Researcher: The target is a bacterial GNAT-family toxin from a toxin-antitoxin system: MSTNYIDCQLLNKMERQPSFSSFDCGDPFLDSFAPKKLANADANNDSRVYVAVDGDIGVGYATMKVFMLSNDEYKILSGKYPRQVPVVMLDQIAVDKAYQGKGIGKRLMRKVLEATVLVNELAAAKGLALWAHPRAKDFYESLGFEAIPDATKQVQDVELTLMFIHVETILDALK

The starting design is a 74-residue minibinder: NEELKKEAKEIIEYYKKKGEKYQKKYDEAVEELEESGGKDEELKERVEELEDIIDEGAQVMGSFMAFMELMEQQ

What is the site like?

Modeller: Binder helix 2 runs from target F29, L30, V155 and V158 toward I93, M109 and F139, all hydrophobic. Helix 1 adds contacts with target P28, S32, R135 and D157. Every structure and outcome here is computed, not measured. Each variant is compared with its parent, the best design so far.

Researcher: Are E7L and Q23S, in helix 1, predicted to improve binding, or are they a liability?

Modeller: A large predicted liability. Binder position 7 trades its salt bridge with target R135 for packing, and position 23 loses its hydrogen bond to target S32. New contacts with target K36 apparently don't compensate. Either mutation could be responsible.

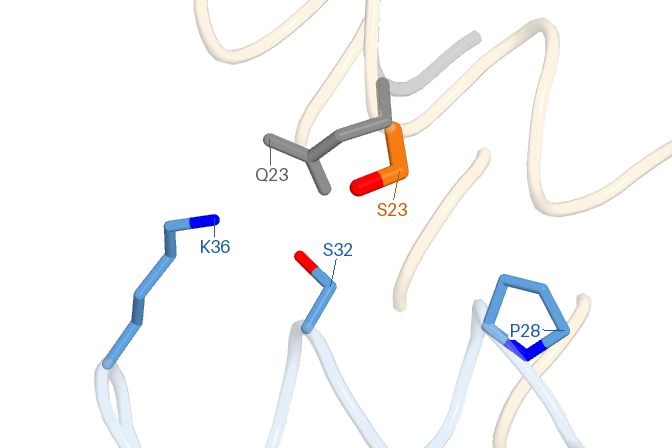
Q23S near target P28, S32 and K36, with the old side chain gray, the new one orange and target residues blue. In every panel, a dashed line is a polar contact in that particular model; the text follows the consensus of the predictions, so the two can differ.

Researcher: True or false: G62A, in helix 2, is predicted to bind less tightly than the parent.

Modeller: True, much less tightly. The glycine only grazes target L30, D91, Q92 and I93, while alanine presses against Q92. There may be no room for even a methyl group.

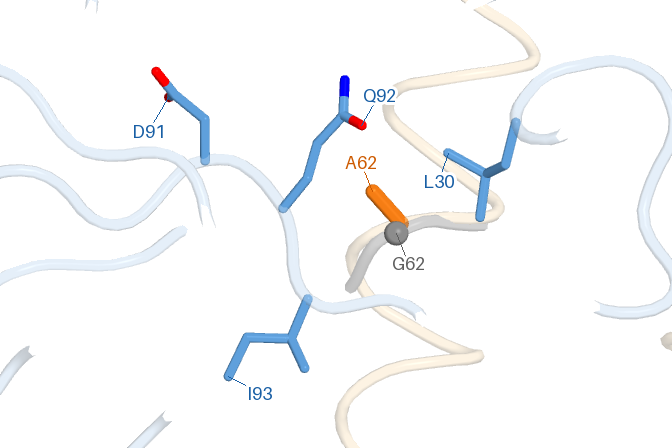
G62A with target L30, D91, Q92 and I93.

Researcher: Is the M61L and A66W variant a predicted improvement?

Modeller: No, a step backward. Tryptophan extends beyond target I93 to a pocket including M109, F139 and Y140, but leucine loses methionine's contact with target L30. That loss or tryptophan's bulk could be the cost.

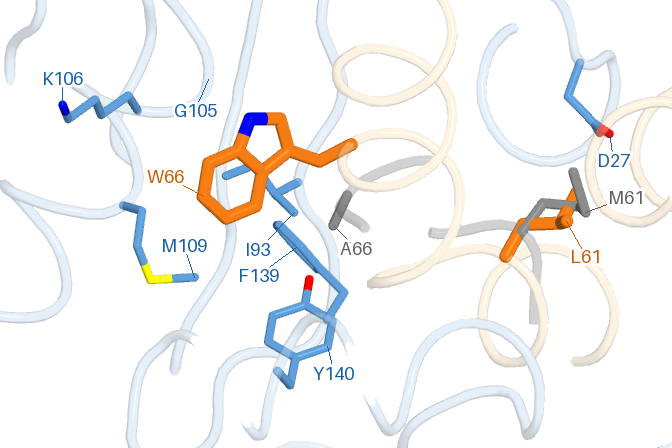
A66W and M61L with target D27, I93, M109, F139 and Y140.

Researcher: Is it correct to say that I11L with Y14F outperforms the parent?

Modeller: Incorrect; it is predicted to underperform badly. Leucine settles against target H133, but phenylalanine lacks the hydroxyl that bonded to target D157, and binder Y15 loses its D157 bond too. That polar cluster probably matters.

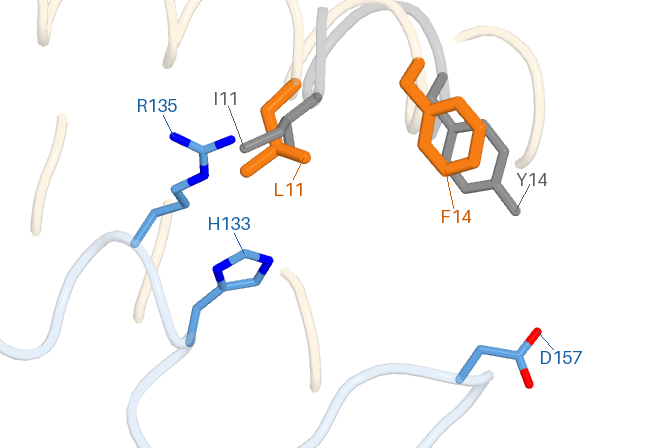
I11L and Y14F with target H133, R135 and D157.

Researcher: Do E56D and G62K help or hurt?

Modeller: They sharply hurt predicted binding, and no reliable pose emerges. Binder E56 lies against target V155 and Q156 in the parent. Shortening it may contribute, but I suspect the lysine, placed where even alanine fares poorly.

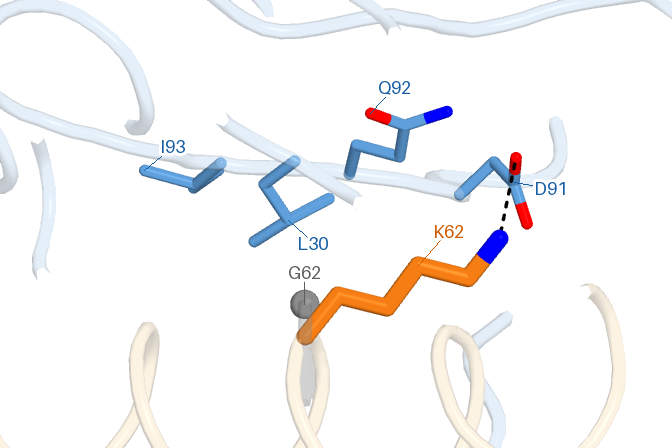
G62K with target L30, D91, Q92 and I93.

Researcher: True or false: A58D with F64L weakens predicted binding.

Modeller: True, greatly, and the binder's placement becomes uncertain. The parent's A58 rests on target F29 and L30, and its F64 on target H133. A charge against that greasy pair is plausibly costly, though neither mutation is isolated.

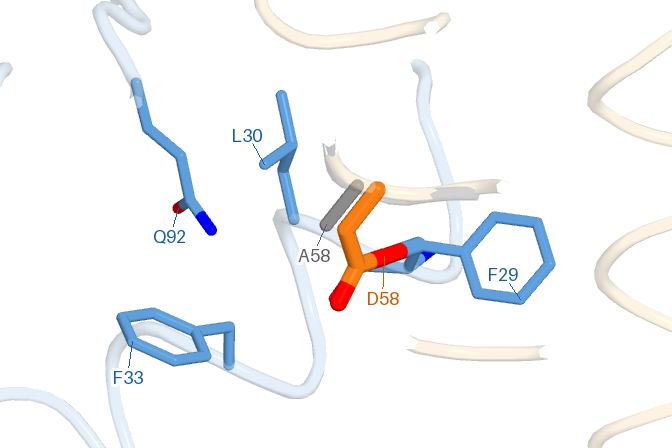
A58D with target F29, L30, F33 and Q92.

Researcher: Is D55W an improvement on the parent?

Modeller: No, a predicted setback. Aspartate only brushes target F33 and K37, whereas tryptophan lies against F33. Added packing doesn't explain a loss; removing a negative charge near K37 might.

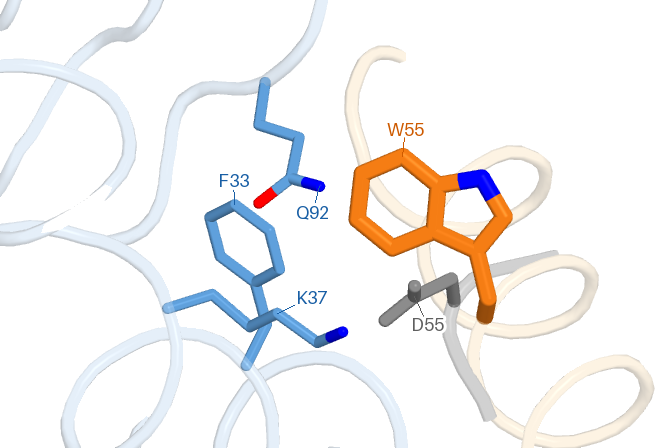
D55W with target F33, K37 and Q92.

Researcher: Would it be correct to say M61K outperforms the parent?

Modeller: Incorrect; the prediction is far worse, with no dependable pose. Methionine covers target D27 and L30. Lysine could in principle pair with that aspartate, but the spot seems to need nonpolar packing.

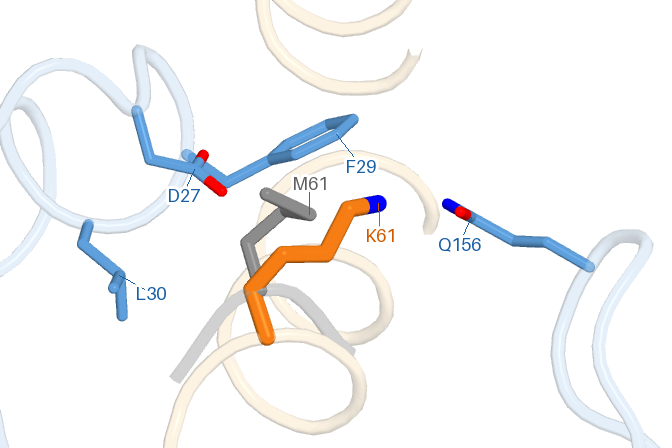
M61K with target D27, F29, L30 and Q156.

Researcher: Does F67L improve binding, or is it a liability?

Modeller: Neither; it's predicted to be neutral. Leucine keeps target A136 and F139 while giving up R135, so the ring appears dispensable. The starting design remains the parent.

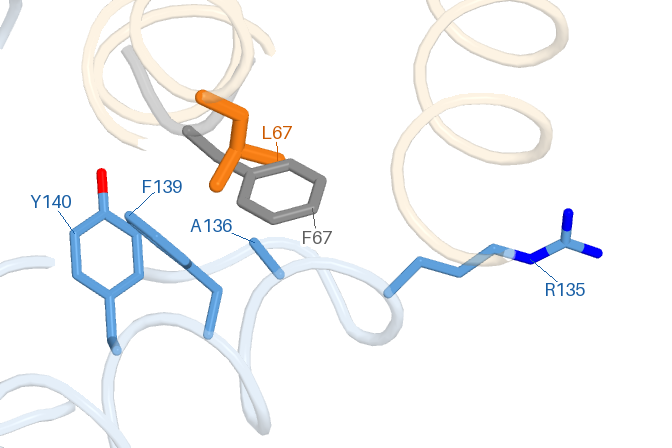
F67L with target R135, A136, F139 and Y140.

Researcher: True or false: A66F binds less tightly than the parent.

Modeller: False; it is predicted to bind more tightly. Alanine reaches only target I93, while phenylalanine adds G105, K106, M109, F139 and Y140. Filling this largely hydrophobic pocket likely explains the gain. The earlier tryptophan also reached it, but is bulkier and came with M61L. A66F is carried forward.

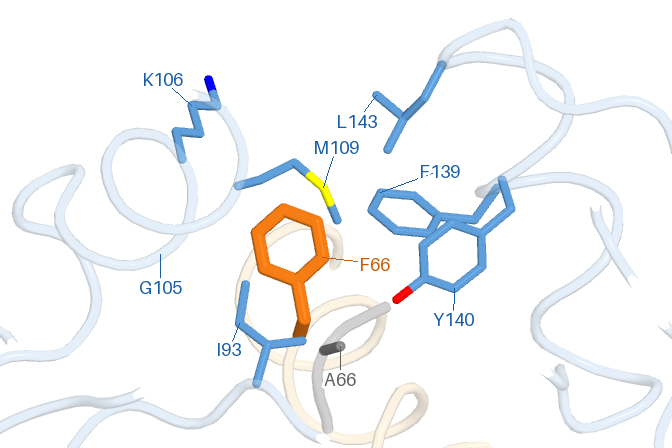
A66F with target I93, G105, K106, M109, F139 and Y140.

Researcher: Is F66K with L70K an improvement?

Modeller: No, a large predicted step backward. Binder position 66 loses target K106, M109 and Y140, and position 70 also loses K106. Two positive charges probably suit neither the oily pocket nor that neighboring lysine.

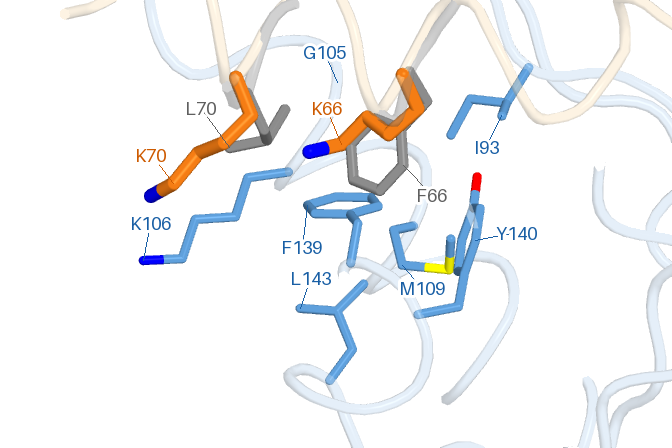
F66K and L70K with target I93, K106, M109, F139 and Y140.

Researcher: Is it correct that V60F with E69L outperforms the parent?

Modeller: Incorrect; it falls far behind in the prediction, with no trustworthy pose. The parent's V60 nestles against target V155 and V158, and its E69 hydrogen-bonds to the target G101 backbone. Crowding, the missing bond or both could be responsible.

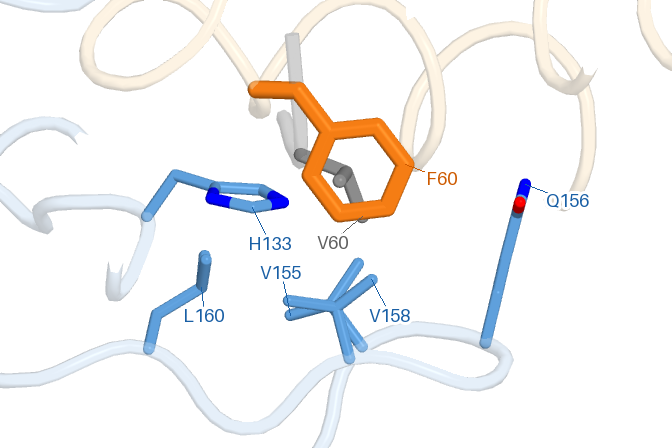
V60F with target H133, V155, Q156, V158 and L160.

Researcher: Are E51D and L70W a help or a liability?

Modeller: They improve predicted binding. Binder position 51, previously without a lasting contact, forms a salt bridge with target K37. Tryptophan keeps leucine's contacts with target K106 and F139, and its broad ring reaches L143. Either could supply the gain, and both join the parent.

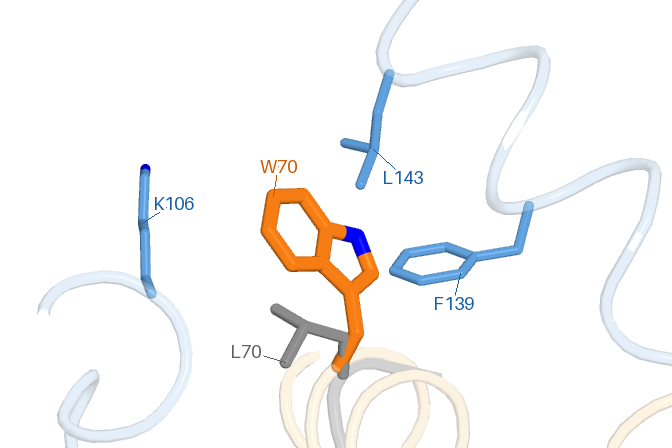
L70W with target K106, F139 and L143.

Researcher: True or false: D55Y with Q59L binds less tightly.

Modeller: True, as modelled. In this parent, D55 forms a salt bridge with target K37 and Q59 a hydrogen bond with target K153. Both vanish, and the replacements hardly reach the target. These lysines seem to prefer polar partners.

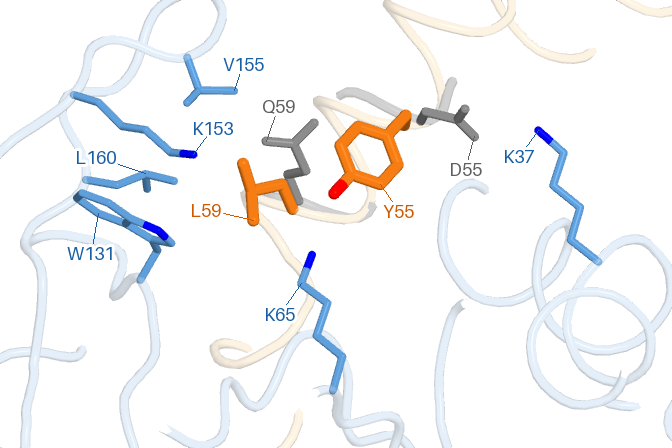
Q59L and D55Y with target K37, K65, K153 and L160.

Researcher: Does I54Q with E69K improve on the parent?

Modeller: No, predicted binding slips. Glutamine swaps packing on target F29 for a hydrogen bond to K36. Lysine bonds to target Q100 but loses V95 and the G101 backbone. The new bonds apparently don't repay those losses.

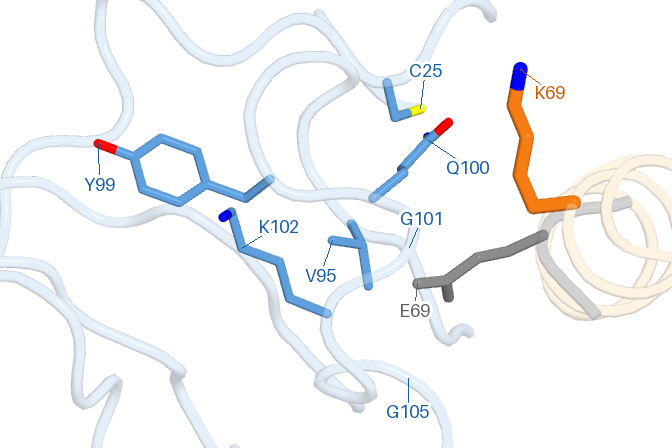
E69K with target V95, Q100 and G101.

Researcher: Is it correct to say Q23V with I54L outperforms the parent?

Modeller: Correct, according to the prediction. Valine replaces the hydrogen bond to target S32 with packing on P28 and S32, so that bond seems expendable. Leucine keeps target F29, and binder E20 and Y26 gain contacts with target P28 and K36. Closer helix 1 packing may help, though the credit can't be divided. Both mutations carry forward.

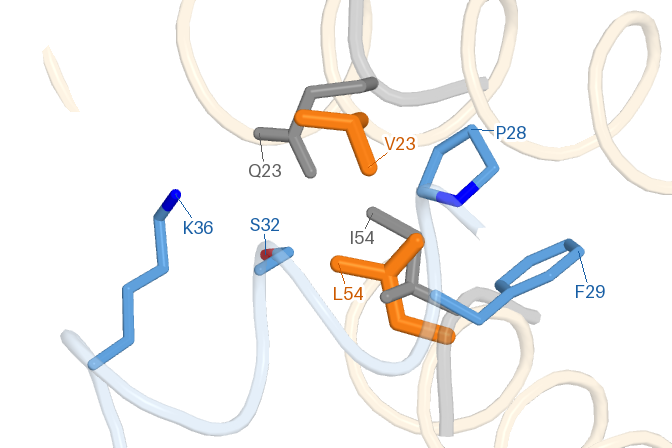
Q23V and I54L with target P28, F29, S32 and K36.

Researcher: Do Y14K and F64L improve binding, or are they a liability?

Modeller: A predicted liability. Lysine loses tyrosine's hydrogen bond to target D157 and, despite its charge, forms no salt bridge. Leucine keeps target H133 but trades A136 for R135. Binder G62 and S63 also lose bonds to the backbone of target I93 and W131, so helix 2 may sit less well.

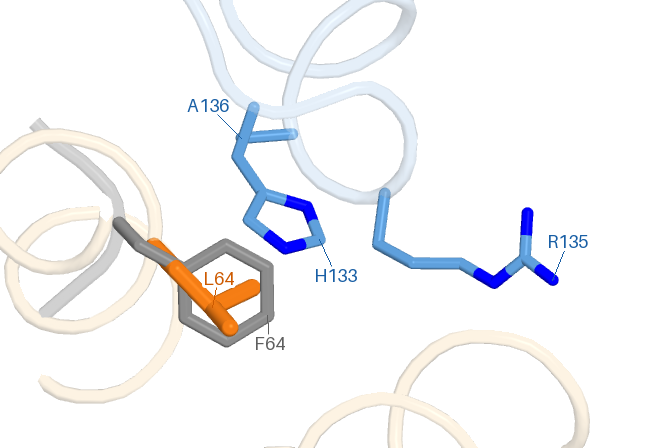
F64L with target H133, R135 and A136.

Researcher: True or false: S63T binds less tightly than the parent.

Modeller: False; predicted binding is roughly equal. Threonine preserves the hydrogen bonds to target W131 and Y140, and its methyl touches L130 without evident benefit. The parent keeps its serine.

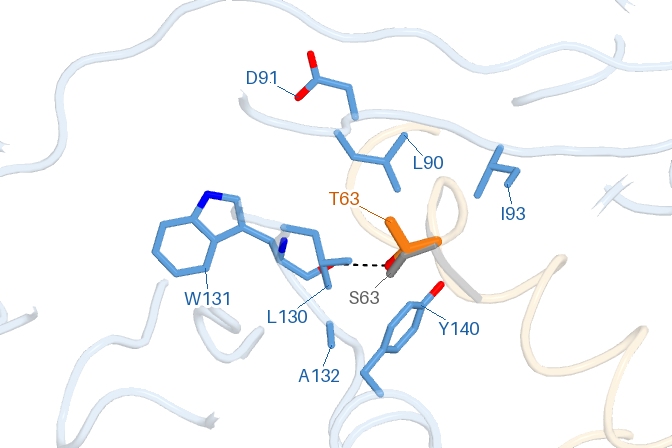
S63T with target L130, W131 and Y140.

Researcher: Which design is best overall?

Modeller: The one carrying Q23V, E51D, I54L, A66F and L70W. It is predicted to bind far better than the start, with a confidently modelled interface, although W70's contact with target L143 doesn't persist.

Its sequence is: NEELKKEAKEIIEYYKKKGEKYVKKYDEAVEELEESGGKDEELKERVEELDDILDEGAQVMGSFMFFMEWMEQQ

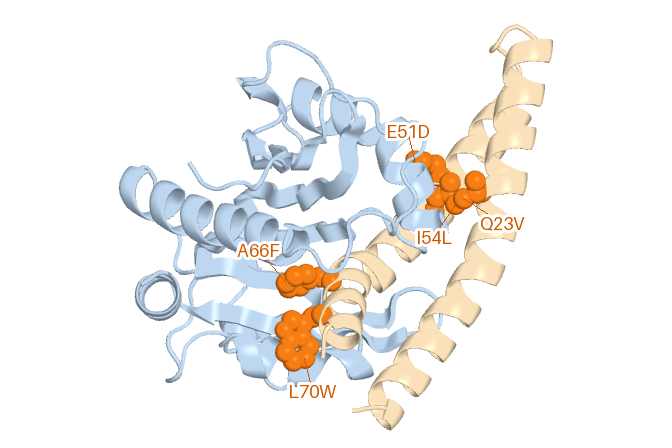
The final complex, with the target pale blue, the binder pale orange and the side chains that differ from the start as orange spheres.

Researcher: What does this target want from a binder?

Modeller: The predictions favor a hydrophobic helix 2 with polar anchors around it. The clearest gain is phenylalanine at binder position 66, filling the pocket of target I93, M109, F139 and Y140. Single mutations also support glycine at 62, methionine at 61 and aspartate at 55. Position 63 accepts serine or threonine, and 67 phenylalanine or leucine.

Paired mutations give less certain support for tryptophan at binder position 70, nonpolar residues at 23 and 54, and small ones at 58 and 60. They also favor keeping the binder's polar partners for the target: E7 for R135, Y14 for D157, D51 for K37, Q59 for K153 and E69 for the G101 backbone.

The predictions argue against side chains at 62, charges at 58, 61, 66 or 70, and trading those polar anchors for hydrophobic bulk.